# Questions and Worked Answers on a Binder for a FeoA Domain Protein

The most distinctive residue of this site is an arginine in the loop that leads into a strand. Its backbone is within reach of a partner strand, while its long, charged side chain lies across the same edge. A binder here has to satisfy both.

The target is a FeoA domain protein from Bacillota, and the chain shown may be one domain of a longer protein. FeoA proteins are associated with ferrous iron uptake in bacteria. The binder is a 74-residue minibinder. Structures and outcomes alike are computed here; no assay has measured any of them.

Target sequence: MNLAQIEPGQSAIVKGFTENSKIRRRLQDLGLISGTKVRCISRPPLKDPTCYMIRRAVIAIRYSDAKEIIVKEL

Starting binder: QKEEKYETEPFFEKDGSLIVVLRAKEDSERSEKKLEKAANILAYFLQYLDKKKEYSNKKEIEKLLKFLQRFLNQ

Predicted structure:
């Protein structure tokens, strides 16, 4: 499953990125690496962009980028 | 000289993607709650900018983050 499928209040573990990710390196540098727990915290009514929490940080990203992040739901 | 407990940072990627990060220096329940509140403001304002086709407008993003920086650090 991918990160964009996680609803507000749910958590997942990052497993990797698809070949289509255009911002993989930046996101990995920001802490979205394999094994990292991520929680979806805010999605506005039109569902884009979405805010995700990792330790001490909120990262706002678009659906088009979040759908390329492979996760396992907790 | 006041210590800033929170940071905000935009990343304007080459492909036109925008990533926005809000970060707390402390890992605490208080900082997490404040980050969540700021994340809701961030998500709704970014959606507003997206509707106006200004999602990656640097001036608008910088104004938003300046406001969030003050909100977080008050």
């Amino acid at each position: 499953m991918n990160l964009a499928q996680i609803e507000p209040g749910q958590s997942a573990i990052v497993k990797g990125f698809t070949e289509n990710s255009k911002i993989r390196r930046r996101l990995q540098d920001l802490g979205l690496i394999s094994g990292t727990k991520v929680r979806c915290i805010s999605r506005p009514p039109l569902k884009d962009p979405t805010c995700y929490m990792i330790r001490r940080a909120v990262i706002a990203i678009r659906y088009s980028d979040a759908k390329e992040i492979i996760v396992k739901e907790l | 000289q006041k210590e800033e407990k929170y940071e905000t940072e935009p990343f304007f990627e080459k492909d036109g993607s925008l990533i926005v990060v809000l970060r707390a220096k402390e890992d605490s329940e208080r900082s997490e709650k404040k980050l969540e509140k700021a994340a809701n403001i961030l998500a709704y304002f970014l959606q507003y900018l997206d509707k106006k086709k200004e999602y990656s407008n640097k001036k608008e993003i910088e104004k938003l983050l300046k406001f969030l920086q003050r909100f977080l650090n008050q």

The arginine is the target's R56. In the starting model, the binder's strand 2 runs beside the target's R56 to A60, with V20, L22 and A24 forming backbone hydrogen bonds to A60, V58 and R56. The binder's helix 1 covers the target strands that carry R39, I41, S42, C51 and M53, then reaches a proline-rich loop, P44 to P49. The binder's F11, E13 and I19 meet a target helix around R26 and L30.

Each trial makes two substitutions in the baseline, the best design so far. A variant replaces the baseline only if its predicted binding is better.

## Trial 1: N40H and S56G

N40 is on the binder's helix 1, and S56 is in a loop further along. Would one anticipate the N40H, S56G variant to bind the target less well than the baseline?

Result: No; better binding is predicted, and the variant becomes the baseline. N40 hydrogen-bonds to the target's S42. H40 keeps that bond and also packs against S42, plausibly because its ring is larger. Position 56 has no steady contact with the target before or after, so the contacts say nothing about what S56G contributes.

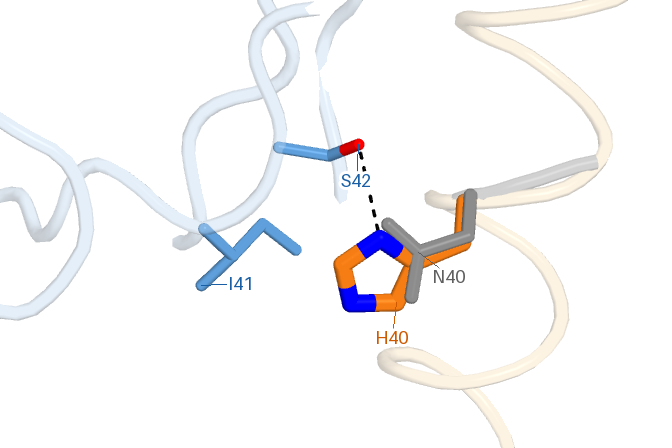
Close-up of N40H, with the old side chain in gray, the new one in orange and the target's I41 and S42 in blue. In every panel, a dashed line is a polar contact in that particular model; the discussion ignores those that don't recur across predictions.

## Trial 2: Q47S and D50I

Both positions are on helix 1, near the target's proline-rich loop. How is predicted binding affected by Q47S with D50I?

Result: Positively; the pair is carried forward. Q47 packs on P44 and L46, and its side chain hydrogen-bonds to the backbone of L46 and D48. The shorter S47 keeps P44 and the bond to D48 but gives up L46. D50 forms a salt bridge with R62 but sits close to the like-charged D48. I50 instead packs on L46, D48 and R62. Removing the acid near D48 may help, though the two substitutions are not separated here.

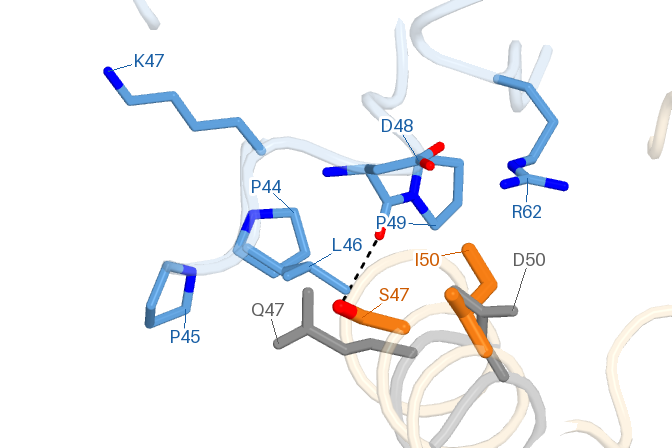
Close-up of Q47S and D50I beside the target's P44, P45, L46, K47, D48, P49 and R62.

## Trial 3: E36L and A39H

These residues lie on the part of helix 1 that faces the target's strands. May I ask you to tell me whether the E36L, A39H variant is predicted to bind the target less or more avidly than the baseline?

Result: Less avidly; the baseline stays. E36 has a salt bridge with R39 and packs on I41. L36 keeps I41 and adds M53, but cannot pair with R39's charge. H39 holds A39's contacts with I41, C51 and V58 and gains a hydrogen bond to S42, while H40 loses its own. L42 also loses C51 and A60. The bulk of H39 may be what disturbs these neighbors, but the pair leaves that open.

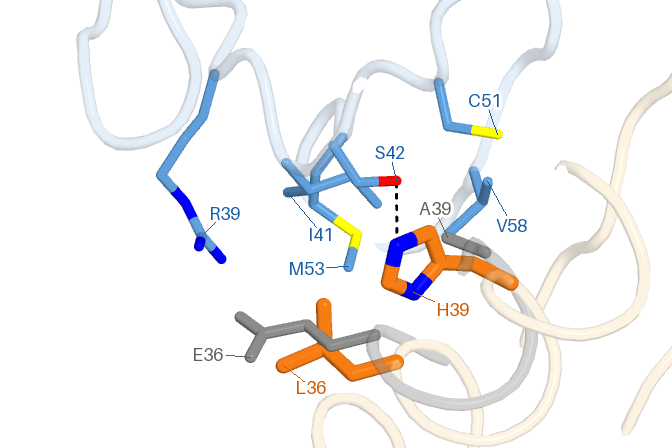
Close-up of A39H and E36L with the target's R39, I41, S42, C51, M53 and V58.

## Trial 4: D15E and L22E

D15 is in a loop, and L22 is in the middle of strand 2. What verdict would you give D15E with L22E for predicted binding to the target?

Result: Unfavourable; binding is predicted to drop a long way, and the baseline stays. L22 pairs with V58 through its backbone and packs on it with its side chain. With E22 both contacts vanish, leaving only a slight touch on R56. A charged side chain is a poor replacement for a greasy one against valine, which may explain much of the loss. E15 also has a weaker hold on K22 than D15 does, so the blame cannot be fully assigned.

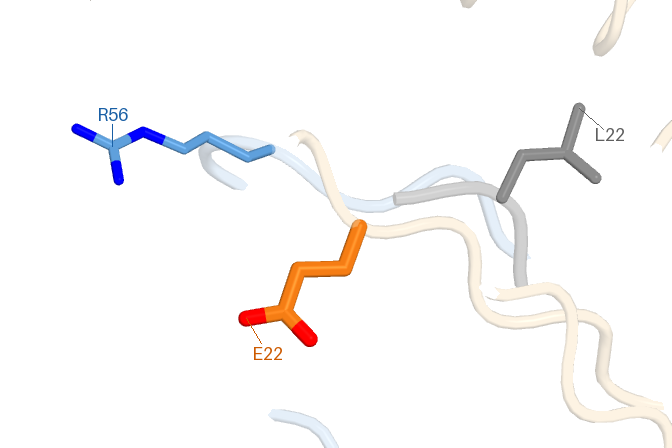
Close-up of L22E near the target's R56, with the old binder laid onto the new pose.

## Trial 5: I50D and E60P

I50 is on helix 1, and E60 is on helix 2. Would one anticipate the I50D, E60P variant to bind the target less well than the baseline?

Result: Yes, weaker binding is predicted, and the baseline stays. I50 packs on L46, D48 and R62. D50 regains a salt bridge with R62 but again puts negative charge close to D48, a likely cost. Position 60 has no steady contact with the target either way. Proline can disrupt a helix, however, so E60P may share the blame.

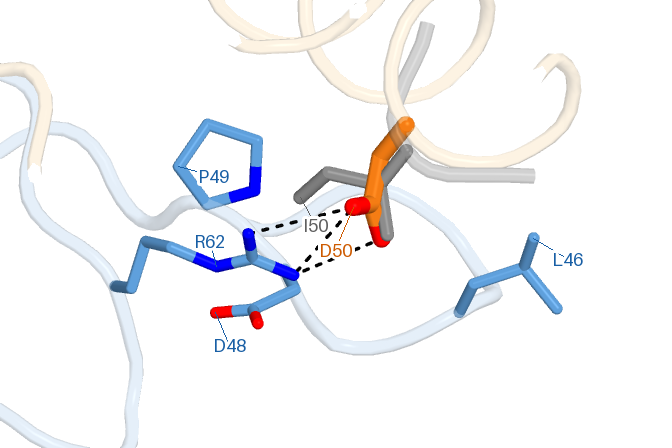
Close-up of I50D with the target's L46, D48, P49 and R62.

## Trial 6: A24V and L42N

A24 is at the end of strand 2, and L42 is on helix 1. How is predicted binding affected by A24V with L42N?

Result: Negatively, and by a large margin; the baseline stays. L42 packs on C51 and A60, whereas N42 reaches only C51. Polar asparagine probably suits this greasy spot less well. V24 keeps the backbone pairing with R56 and adds packing on it, yet contacts fade elsewhere, including the salt bridge between E32 and R39. The trial does not show which substitution does more harm.

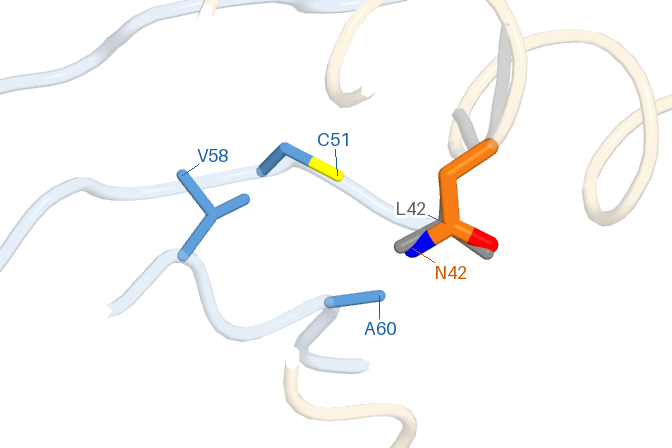
Close-up of L42N with the target's C51, V58 and A60.

## Trial 7: S17T and V20G

Both positions are on strand 2. May I ask you to tell me whether the S17T, V20G variant is predicted to bind the target less or more avidly than the baseline?

Result: Far less avidly; the baseline stays. G20 keeps the backbone hydrogen bonding with A60, and T17 packs on I23, where S17 has only a light touch. Even so, I19 loses R26, V21 loses I59 and D15 loses K22. Glycine is flexible and may hold the strand less firmly, though S17T could also contribute.

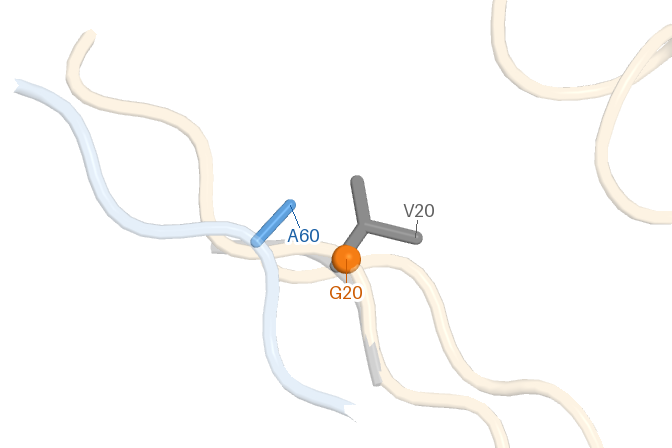
Close-up of V20G beside the target's A60.

## Trial 8: R23K and L46F

R23 is on strand 2, and L46 is on helix 1. What verdict would you give R23K with L46F for predicted binding to the target?

Result: Unfavourable; predicted binding falls sharply, and the baseline stays. R23 packs on A57, while K23 only grazes A57 and R56. F46 keeps L46's packing on P49 and adds R62. On paper that is a gain, so the contacts do not explain so large a loss. Phenylalanine's extra bulk may fit badly, but this remains a guess.

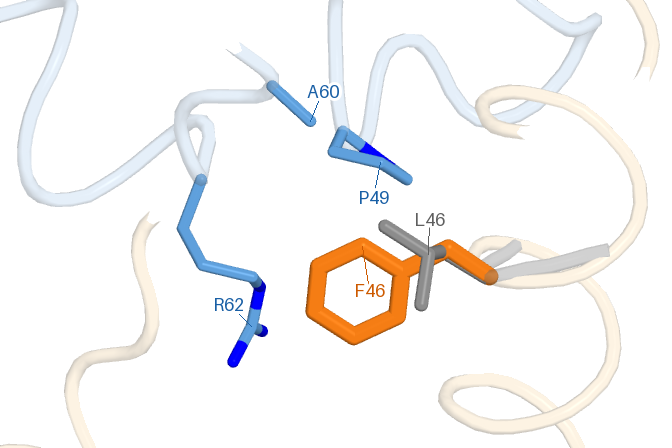
Close-up of L46F with the target's P49, A60 and R62.

## Trial 9: L42G and K51I

Both positions are on helix 1. Would one anticipate the L42G, K51I variant to bind the target less well than the baseline?

Result: Yes, much weaker binding is predicted, and the baseline stays. L42's packing on C51 and A60 disappears, since glycine has no side chain to supply it. Neighboring A43 also loses S42 and C51. I51 packs on L46, where K51 has only a marginal contact, but that gain does not rescue the pair.

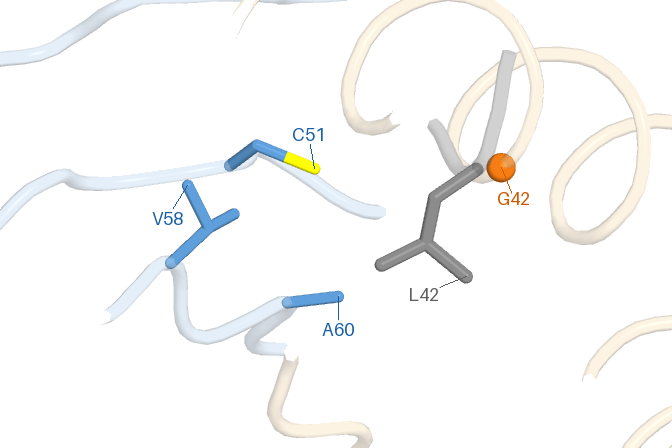
Close-up of L42G with the target's C51, V58 and A60.

## Trial 10: R23D and A24G

These neighbors close strand 2. How is predicted binding affected by R23D with A24G?

Result: Negatively, and strongly; the baseline stays. D23 exchanges R23's packing on A57 for a salt bridge with R56, and G24 keeps the backbone pairing with R56. The losses lie further away: E13 no longer has its salt bridge with R26, F11 leaves L30 and V21 leaves I59. Flexible glycine may let the strand shift, but D23 is an equally open suspect.

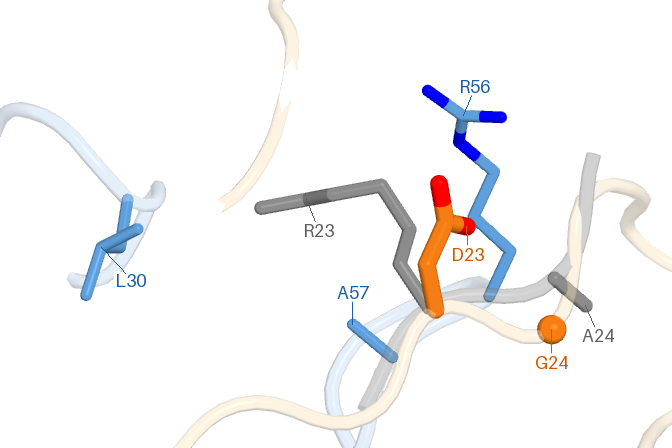
Close-up of R23D and A24G with the target's L30, R56 and A57.

## Trial 11: A24V and E36L

A24 is on strand 2, and E36 is on helix 1. May I ask you to tell me whether the A24V, E36L variant is predicted to bind the target less or more avidly than the baseline?

Result: Less avidly; the baseline stays. V24 retains the backbone pairing with R56. L36 packs on I41 and M53 but gives up E36's salt bridge with R39, and leaving that arginine without its partner is a plausible cost. L35 also loses R56, and A43 loses S42. Both substitutions have now appeared in more than one weaker pair, but neither has been tested alone.

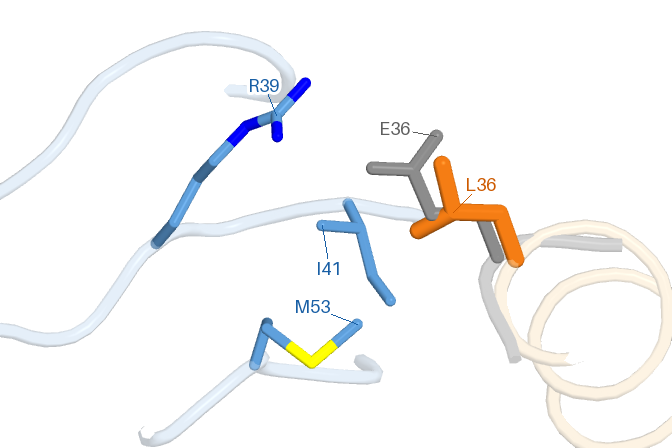
Close-up of E36L with the target's R39, I41 and M53.

## Trial 12: E3N and K14P

Both positions are in binder loops. What verdict would you give E3N with K14P for predicted binding to the target?

Result: Favourable; predicted binding goes up, and the variant becomes the baseline. Neither position has a steady contact with the target before or after. The one listed change is at H40, which packs on S42 again. Proline may stiffen the loop at 14, but the contacts do not explain the gain.

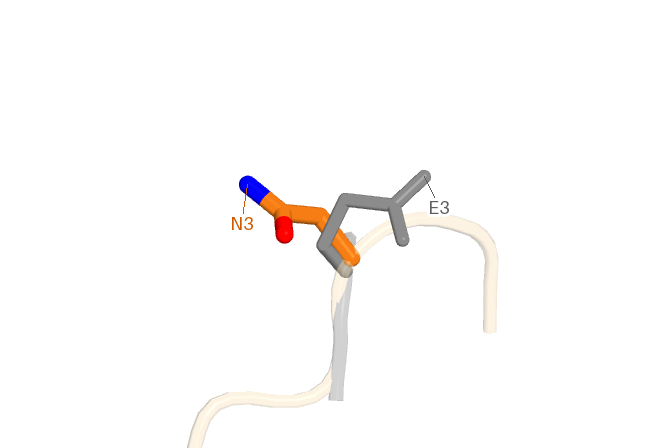
Close-up of E3N, with no target residue close enough to be drawn.

## Trial 13: E13Q and L22Q

E13 is on strand 1, and L22 is on strand 2. Would one anticipate the E13Q, L22Q variant to bind the target less well than the baseline?

Result: Yes, weaker binding is predicted, and the baseline stays. Q13 still packs on I23 and R26 but, being neutral, cannot keep E13's salt bridge with R26. Q22 keeps the backbone pairing with V58 and loses the side-chain packing on it. Either loss could matter, and the trial does not rank them.

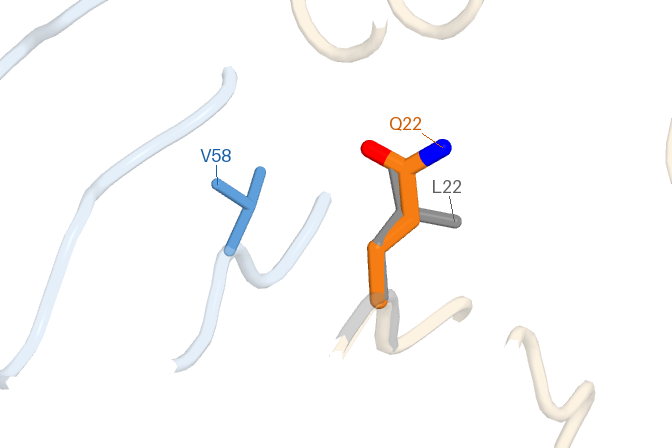
Close-up of L22Q beside the target's V58.

## Trial 14: V20P and E60A

V20 is on strand 2, and E60 is on helix 2. How is predicted binding affected by V20P with E60A?

Result: Negatively; the baseline stays. P20 is modelled with the backbone hydrogen bonding to A60 intact and with added packing on A60. D27 and I50 gain contacts too, so the listed contacts do not account for the drop. Proline is generally a poor strand residue, which may be the reason. Position 60 has no steady contact with the target in either design.

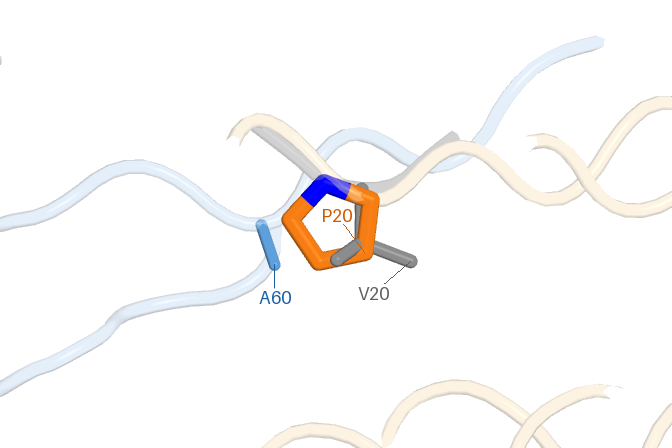
Close-up of V20P beside the target's A60.

## Trial 15: R30E and E32R

Both positions are near the start of helix 1. May I ask you to tell me whether the R30E, E32R variant is predicted to bind the target less or more avidly than the baseline?

Result: About equally avidly; the baseline stays. E32 has a salt bridge with R39. R32 puts like charge near R39 instead, but packs on M53, which may offset the cost. Position 30 has no steady contact with the target in either design.

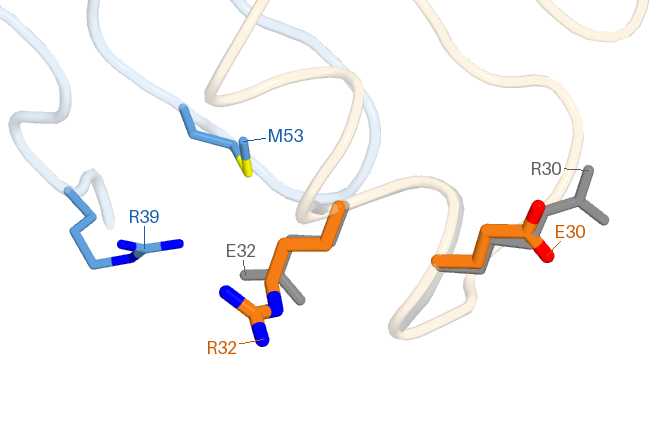
Close-up of E32R and R30E with the target's R39 and M53.

## Trial 16: I19M and L35E

I19 is on strand 2, and L35 is on helix 1. What verdict would you give I19M with L35E for predicted binding to the target?

Result: Unfavourable; predicted binding goes down, and the baseline stays. M19 gives up I23 but keeps R26 and L27 and adds L30 and I59. E35 still packs on M53 but loses R56. A charged group beside methionine is a likely cost, though the pair does not isolate it. New hydrogen bonds from S28 and R30 to the R55 and R56 stretch do not make up the difference.

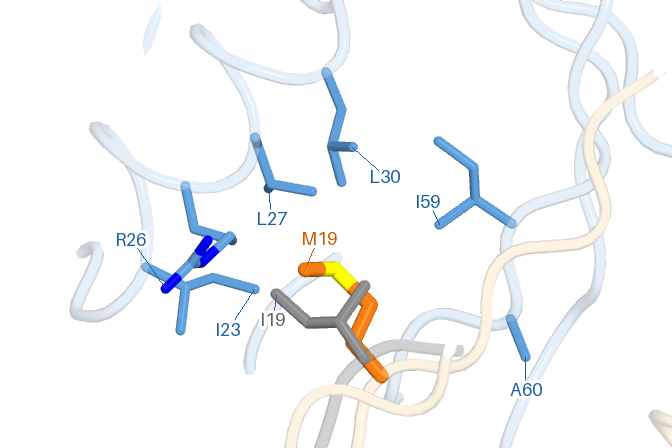
Close-up of I19M with the target's I23, R26, L27, L30, I59 and A60.

## Trial 17: F11W and L22Y

F11 is on strand 1, and L22 is on strand 2. Would one anticipate the F11W, L22Y variant to bind the target less well than the baseline?

Result: Yes, much weaker binding is predicted, and the baseline stays. F11 packs on R26 and L30, while W11 keeps only L30. Y22 preserves the backbone pairing with V58 but not the side-chain packing. I19 also loses R26, and V21 loses I59. Both new side chains are larger, so poor fit is a reasonable inference for either.

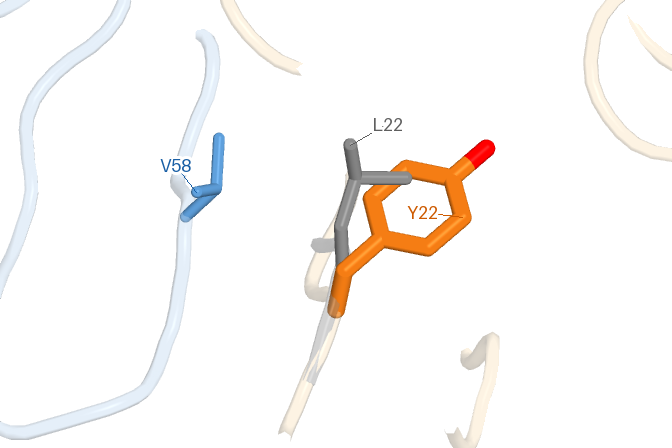
Close-up of L22Y beside the target's V58.

## Trial 18: R23N and E32Q

R23 is on strand 2, and E32 is on helix 1. How is predicted binding affected by R23N with E32Q?

Result: It isn't, really; the two designs are predicted to be about equal, and the baseline stays. N23 only grazes A57 and R56, where R23 packs on A57. Q32 loses the salt bridge with R39 but packs on M53, and its side chain hydrogen-bonds to the backbone of R55. Those new contacts may balance the lost charge pairing.

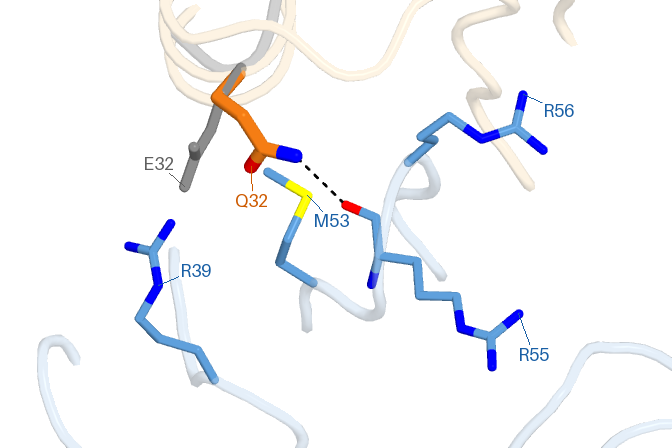
Close-up of E32Q with the target's R39, M53, R55 and R56.

## The best design

The best design is the one from trial 12. It differs from the start by N40H, S56G, Q47S, D50I, E3N and K14P, and its predicted binding is far better than the start's.

Final binder: QKNEKYETEPFFEPDGSLIVVLRAKEDSERSEKKLEKAAHILAYFLSYLIKKKEYGNKKEIEKLLKFLQRFLNQ

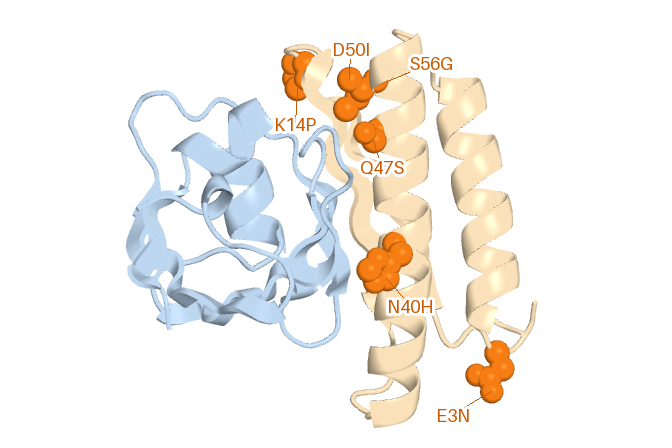
The whole final complex, with the target in pale blue, the binder in pale orange and the side chains that differ from the start as orange spheres.

## What this target wants from a binder

The predictions favor a binder strand that pairs with the target's R56 to A60 and also fills the space beside it. Position 22 gives the clearest lesson: leucine packs on V58, and the pairs carrying glutamate, glutamine or tyrosine there all fare worse, even when the backbone pairing survives. Valine at 20 and alanine at 24 are also favored, since glycine or proline at 20, and valine or glycine at 24, appear only in weaker pairs.

On helix 1, position 42 wants a greasy side chain against C51 and A60; the pairs with asparagine or glycine both fall far. Leucine at 35 and at 46 looks worth keeping, on the evidence of one pair each. Near the proline-rich loop, isoleucine at 50 is favored over aspartate, which sits close to D48, although each comparison includes a second substitution.

Charge matters unevenly. Glutamate at 36, facing R39, is favored over leucine in two pairs, and glutamate at 13, facing R26, is supported by one. Position 32 is tolerant: arginine and glutamine there leave predicted binding about level. Position 23 accepts asparagine, while lysine and aspartate occur only in much weaker pairs whose partners may be to blame.

What to avoid, then, is polar or charged side chains at 22 and 42, and flexible or strand-breaking residues in strand 2. Positions with no steady contact still deserve attention, because E3N with K14P improves the prediction without touching the target.